# An antibody Fv against a winged helix-turn-helix protein

The target is a winged helix-turn-helix domain-containing protein, and the sequence used may be just one domain of it. The site lies where the end of a helix and the loop after it meet neighbouring β-strands.

Target sequence: MSSYSTNGKAKTPSQKERVLSRLKQGSVTSWELTQMGILGYNTHIMELRRAGHDIVTVMEEVTNQFGETVKRGRFVLIN

The binder is an antibody Fv, whose heavy and light chains are marked HC and LC. Numbering runs sequentially along each chain and follows no antibody scheme.

Starting Fv: VH: QVQLQESGPGLVKPSQTLSLTCSFSGFSLPISRMEVGWIRQPSGKGLEWLAYIDRDNDTYYNPSLKSRLTISKDTSKNQVSLKITSVTAADTAVYFCARARRVGFDYWGQGTLVTVSS VL: DIQMTQSTSSLSASVGDRVTITCRASQRISKLLAWYQQKPGKAVKLLIYYNSVLQSGVPSRFSGSGSGTDYTLTISSLQQEDFATYFCQQTPSFPWTFGQGTKLEIK

Folding the sequences together gives this model.
Amino acid sequence: MSSYSTNGKAKTPSQKERVLSRLKQGSVTSWELTQMGILGYNTHIMELRRAGHDIVTVMEEVTNQFGETVKRGRFVLIN
Amino acid sequence: QVQLQESGPGLVKPSQTLSLTCSFSGFSLPISRMEVGWIRQPSGKGLEWLAYIDRDNDTYYNPSLKSRLTISKDTSKNQVSLKITSVTAADTAVYFCARARRVGFDYWGQGTLVTVSS
Amino acid sequence: DIQMTQSTSSLSASVGDRVTITCRASQRISKLLAWYQQKPGKAVKLLIYYNSVLQSGVPSRFSGSGSGTDYTLTISSLQQEDFATYFCQQTPSFPWTFGQGTKLEIK
Repeated sequence: MSSYSTNGKAKTPSQKERVLSRLKQGSVTSWELTQMGILGYNTHIMELRRAGHDIVTVMEEVTNQFGETVKRGRFVLIN
Repeated sequence: QVQLQESGPGLVKPSQTLSLTCSFSGFSLPISRMEVGWIRQPSGKGLEWLAYIDRDNDTYYNPSLKSRLTISKDTSKNQVSLKITSVTAADTAVYFCARARRVGFDYWGQGTLVTVSS
Repeated sequence: DIQMTQSTSSLSASVGDRVTITCRASQRISKLLAWYQQKPGKAVKLLIYYNSVLQSGVPSRFSGSGSGTDYTLTISSLQQEDFATYFCQQTPSFPWTFGQGTKLEIK
């Protein structure tokens, strides 16, 4: 979000708001959240749950760059 | 407890705007706290999702119709509406409203037939 | 877009049979799938969400299973009232899409 004003603009969404907005567009993995620059996503997911959002974590098996099967979390907004 | 009923014009001429209303009745949560979607079914065909409005009033549209669709809530009338502009015969279908969750539509209306014909 | 395919358009079975209806997603959907029952003249009914969670009021003879791209709805002992068309729906991604439907006819 660009801004024409310096200090005092309230248009920039918090990381928690960005997580919720992304979940509203569809499910998102922990890896995708880190690629969005949201490294504290676990805290934000916890806070969103405490605020009443029904978010489930679905574990997926994926193949990493070394050919190994690893598990990765996917977050799904149920509502 | 939640009862939904679609209301529409029945017959609409090509190029006009189709307006549909979903009414909620009986004892229920206020519509401001509900999420609602619209789905249609052409005769003898499958279901096609059209639009969804969430509890924060964010709206989502099927991209195949996106510029033609508008979904909105009217909390004073306890209604949700759908408008489809520039209709053609391809828009002839039974139209359903349904209470939405991101995991599925848990209560549906019985549907209203809309025919687009000259 | 995620396409949902129900390869069987209709099937026939007798009361008491175990019936399986399949649904395949064009990509992985992480069990985020719902099943619906549609009967003529009646409102569409949600049976199962999140792959395997029964909606309140749905008989326990209905169950869902699957993972990845392949999902099934099972009716363990078919009843007279179960003849209907059954649709699957994926929920992780917009646009939400449905399978074409499987019509279950009871002999």

All structures and binding effects here are computed, and none is measured in a laboratory. Each variant is made from, and compared with, the incumbent, meaning the best design so far.

## The heavy-chain loops and CDR-L1

The first variant is HC R55Y/R101L, which swaps arginines in CDR-H2 and CDR-H3 for an aromatic and an aliphatic side chain. The starting Fv has no reliable placement on the target, so none of its residues can be assigned a partner. The pair is predicted to impair binding. The placement stays uncertain, leaving no contacts to explain the loss.

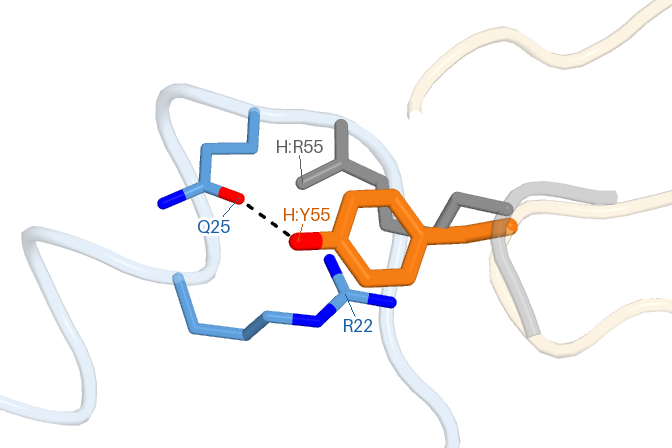
HC R55Y near target R22 and Q25, with the old binder overlaid on the new pose, the old side chain gray, the new one orange and target residues blue. Each close-up shows one of several predicted models, with close polar atoms joined by dashes; the text goes by what most predictions agree on, which may be fewer bonds.

HC Y60D/LC L32M trades a CDR-H2 ring for a carboxylate and a branched CDR-L1 side chain for a flexible one. Predicted binding is reduced, and the Fv still finds no definite position.

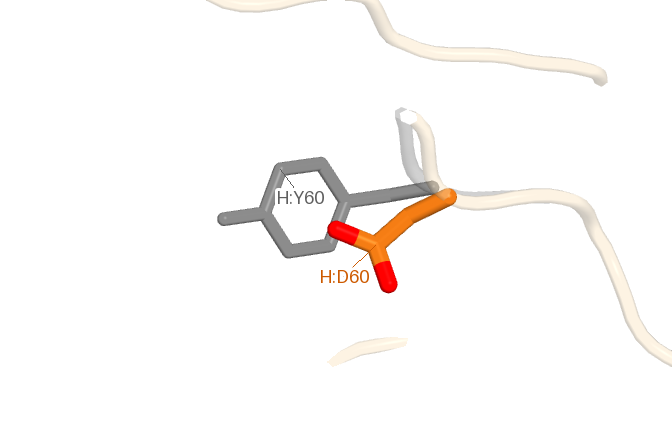
HC Y60D, with the old binder overlaid on the new pose and no target residue near enough to draw.

HC R102E/LC S30Q reverses a charge in CDR-H3 and lengthens a polar side chain in CDR-L1. This is expected to hurt. Without a trustworthy model of the complex, the cause remains open.

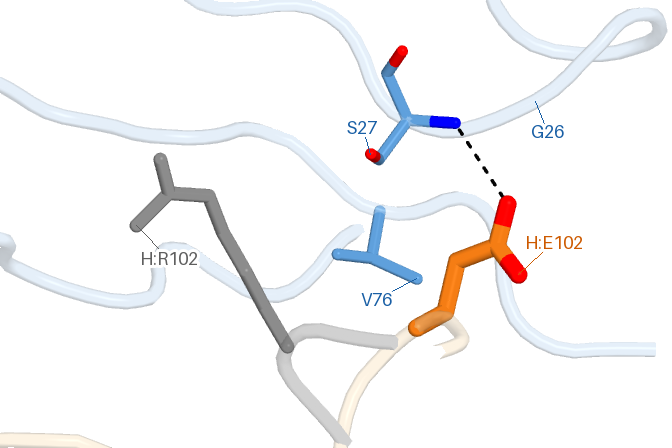
HC R102E with target G26, S27 and V76, the old binder overlaid on the new pose.

HC R101Y/R102D replaces the adjacent CDR-H3 arginines with a tyrosine and an aspartate. The combination is predicted to be harmful. The loop loses its positive charge without settling anywhere on the target.

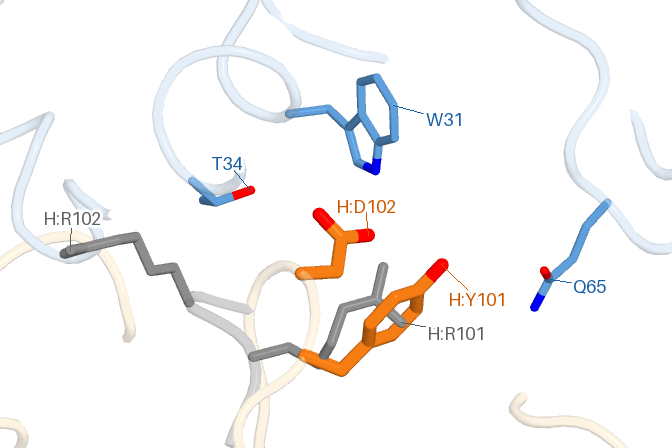
HC R101Y/R102D with target W31, T34 and Q65, the old binder overlaid on the new pose.

HC R102Q/LC L32I puts a neutral amide in CDR-H3 and moves a branch point toward the backbone in CDR-L1. Predicted binding is again reduced, and the binding mode remains unresolved.

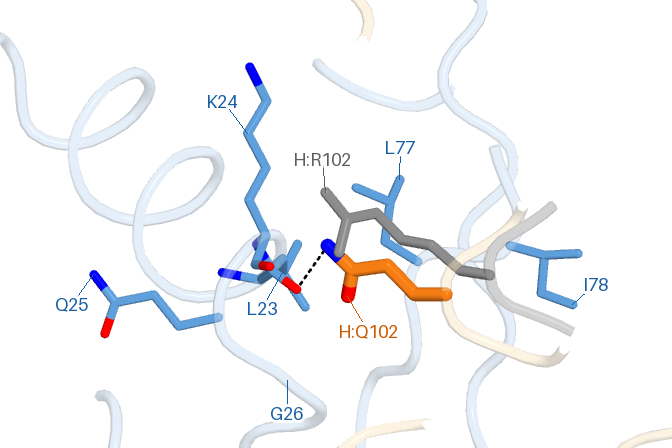
HC R102Q with target L23, K24, Q25, G26, L77 and I78.

HC D54A/R102G removes a CDR-H2 carboxylate and an entire CDR-H3 side chain. It is predicted to be damaging, with no dependable pose, so the starting Fv remains the incumbent. Every variant lacking HC R102 fares worse, which suggests the arginine is useful, although each also carries a second change.

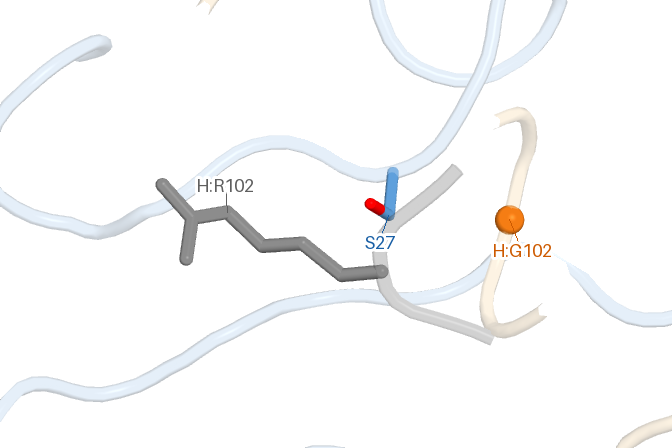
HC R102G near target S27, the old binder overlaid on the new pose.

## CDR-L3

LC P92E/F94W replaces a proline with an acid and enlarges a nearby aromatic ring. Neither old residue has an assignable contact. The pair is predicted to be strongly advantageous, and this variant becomes the incumbent.

The Fv now takes up a defined position. LC E92 hydrogen-bonds to target S27, while LC W94 hydrogen-bonds to the backbone of target K24 and lies against target Q25. The last turn of a helix often leaves carbonyls exposed, and tryptophan has a ring NH to offer them, which phenylalanine lacks. Removing proline may also let the loop adjust. These are plausible reasons, but the gain cannot be divided between the two changes.

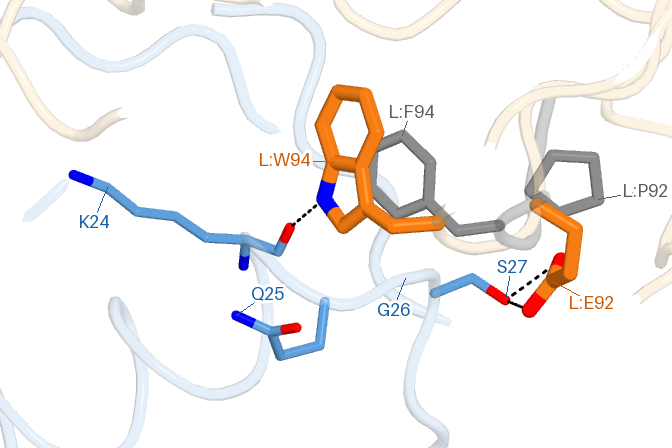
LC P92E/F94W with target K24, Q25, G26 and S27.

## CDR-H2 and CDR-H3, between helix and strand

In the new incumbent, HC R55 only grazes target A51, G52, H53 and N79, and HC R101 rests against target I78. HC R55P/R101L is predicted to impair binding severely. The defined pose disappears. Leucine might seem a natural partner for isoleucine, but it may lack the arginine's reach, or proline may distort CDR-H2.

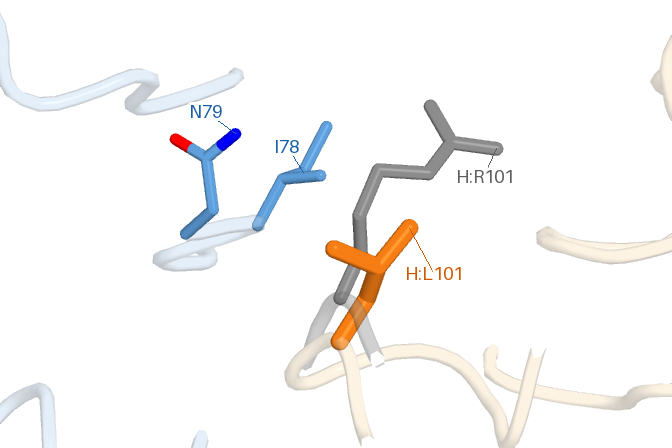
HC R101L beside target I78 and N79.

HC D56G/R101Y changes the same neighbour of target I78, along with an aspartate that forms a salt bridge to target K24. Predicted binding is greatly reduced, and the Fv can no longer be placed reliably. Glycine cannot pair with the lysine, which is a likely cost, though the tyrosine may also fit poorly.

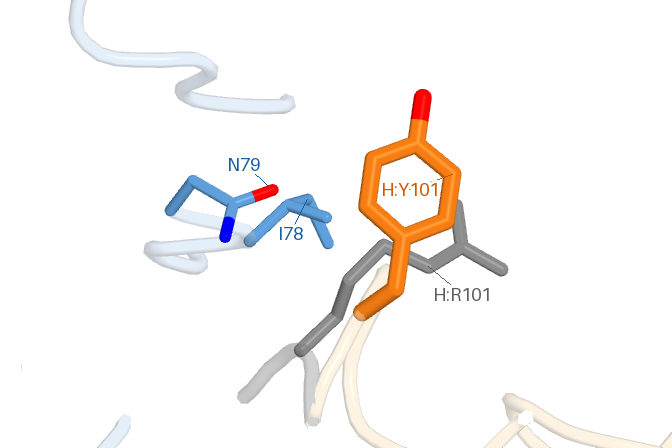
HC R101Y beside target I78 and N79, the variant overlaid on the incumbent's pose.

## Around the helix end and the target's C-terminus

HC E35D/LC W94F shortens a CDR-H1 acid that brushes target N79 and restores phenylalanine where tryptophan meets target K24 and Q25. This is expected to hurt badly. No convincing pose survives, even with LC E92 present. The result fits a role for the indole hydrogen bond, but the shorter acid could share the blame.

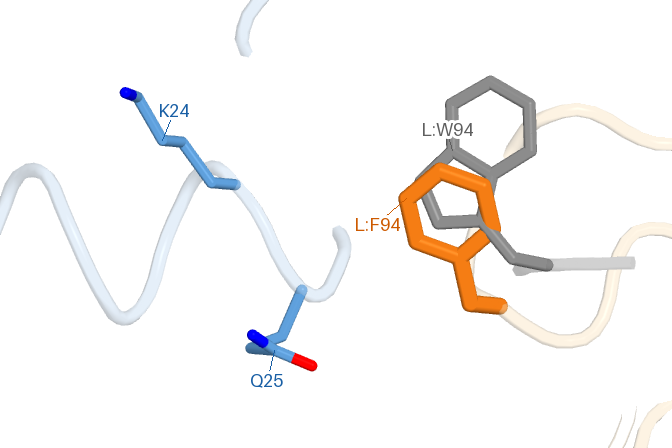
LC W94F with target K24 and Q25.

HC E35Q/LC E92D neutralizes the acid near target N79 and shortens the one bonded to target S27. The pair is predicted to be very damaging, and the placement becomes uncertain. Aspartate keeps the charge but is a methylene shorter, so reach may matter at LC 92. Alternatively, HC E35 may contribute more than its light contact suggests.

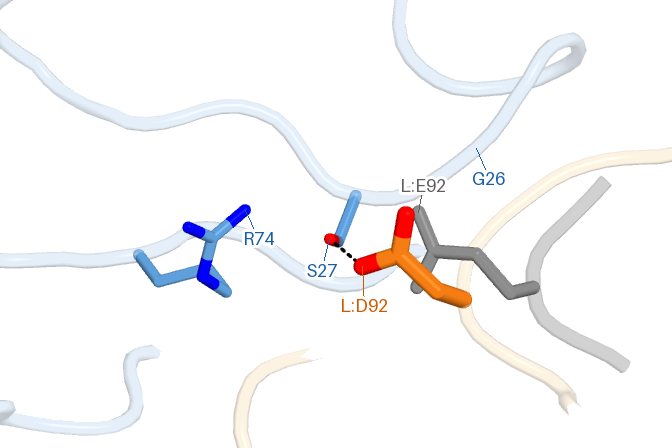
LC E92D with target G26, S27 and R74.

LC T91S/E92H alters a threonine with no persistent target contact and the glutamate that bonds to target S27. Predicted binding is reduced, though less steeply than in the preceding variant. Here the Fv keeps a pose. LC S91 also lacks a steady partner, and LC H92 only skims target Q25, G26 and S27. Elsewhere, HC R101 gains a salt bridge to target D54, which apparently does not make up for the lost hydrogen bond.

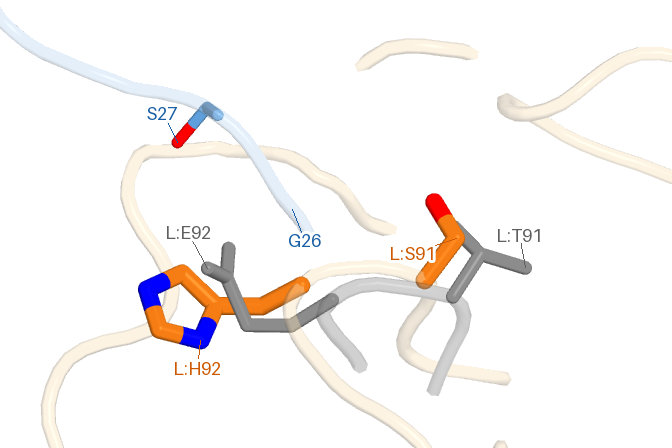
LC T91S/E92H with target G26 and S27.

HC E35Y/D54P puts a bulky ring in place of the acid near target N79, and proline in place of an aspartate salt-bridged to target K24. The variant is predicted to be very harmful and has no clear binding mode. Lost charge pairing, a strained CDR-H2 backbone or crowding by the tyrosine could each be responsible.

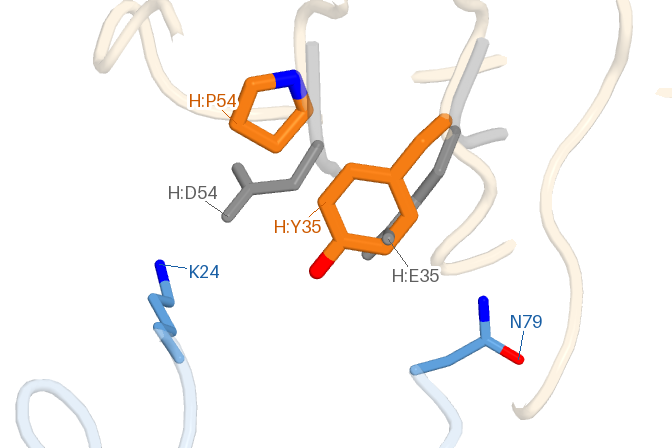
HC E35Y/D54P with target K24 and N79, the variant overlaid on the incumbent's pose.

LC E92A/W94F changes the CDR-L3 residues that hydrogen-bond to target S27 and the backbone of target K24. Predicted binding is sharply reduced, and the pose is lost. This variant differs from the starting Fv only by alanine in place of LC P92, so simply removing that proline seems insufficient. The polar groups of the glutamate, the tryptophan or both probably matter.

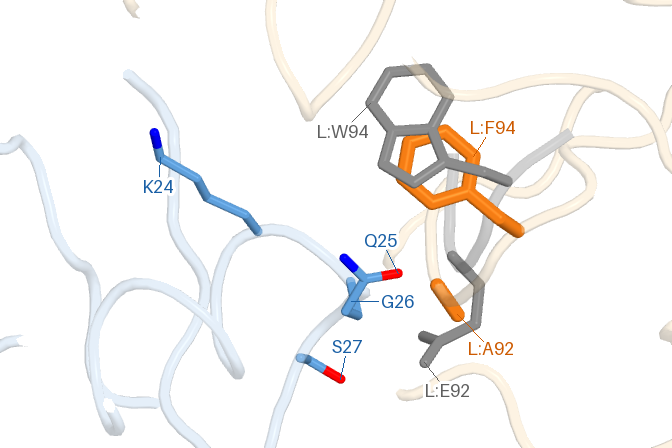
LC E92A/W94F with target K24, Q25, G26 and S27.

## The aromatic residues of CDR-H2 and CDR-L2

HC Y60F/LC Y50F removes the hydroxyl from two tyrosines. In the incumbent, still the LC P92E/F94W design, HC Y60 lightly touches target K24 and Q25, and LC Y50 sits against target V58. The pair is predicted to improve binding, and both changes are kept.

HC F60 now packs against target K24, and LC F50 spreads across target V56, V58 and V76. These strand valines form a nonpolar patch, where a plain ring can probably settle without the cost of burying a hydroxyl. The lysine's aliphatic stem may suit phenylalanine for a similar reason. Either change, or both, could account for the gain.

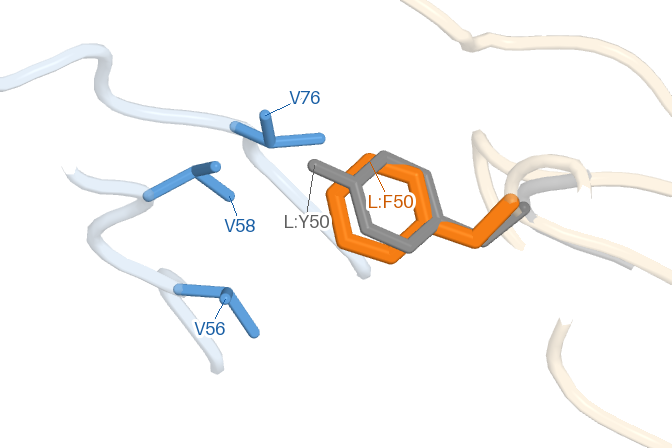
LC Y50F with target V56, V58 and V76.

## The whole interface

The best design overall carries HC Y60F and LC Y50F/P92E/F94W. Its predicted binding is greatly improved over the start, although the modelled interface is only moderately certain.

Final Fv: VH: QVQLQESGPGLVKPSQTLSLTCSFSGFSLPISRMEVGWIRQPSGKGLEWLAYIDRDNDTFYNPSLKSRLTISKDTSKNQVSLKITSVTAADTAVYFCARARRVGFDYWGQGTLVTVSS VL: DIQMTQSTSSLSASVGDRVTITCRASQRISKLLAWYQQKPGKAVKLLIYFNSVLQSGVPSRFSGSGSGTDYTLTISSLQQEDFATYFCQQTESWPWTFGQGTKLEIK

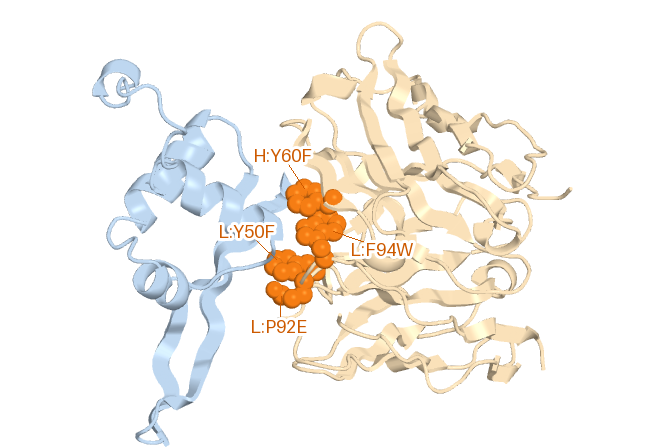
The final complex, with the target pale blue, the binder pale orange and side chains that differ from the start as orange spheres.

At the helix end and its following loop, the predictions favor hydrogen bonds from CDR-L3: tryptophan at LC 94 for the backbone of target K24, with its ring against target Q25, and glutamate at LC 92 for the side chain and backbone of target S27. Around the side chain of target K24 they favor an acidic CDR-H2, with HC D54, D56 and D58 forming salt bridges and HC F60 alongside.

The strands call mostly for nonpolar surface, with LC F50 over the valine patch, LC L32 on target V76, and HC V103 and R101 against target I78. HC R102 spans both regions, hydrogen-bonding to the backbone of target K24, lying against target L77 and pairing its own backbone with that of target I78. At the edges, HC E35 and R55 meet target N79, and LC S30 meets target R74.

The predictions disfavor a shorter acid, alanine or histidine at LC 92, phenylalanine at LC 94, proline or glycine in place of the charged CDR-H2 residues, and replacement of HC E35 or the CDR-H3 arginines. Because all of these changes come in pairs, each is a caution about a position and falls short of proof that the position acts alone.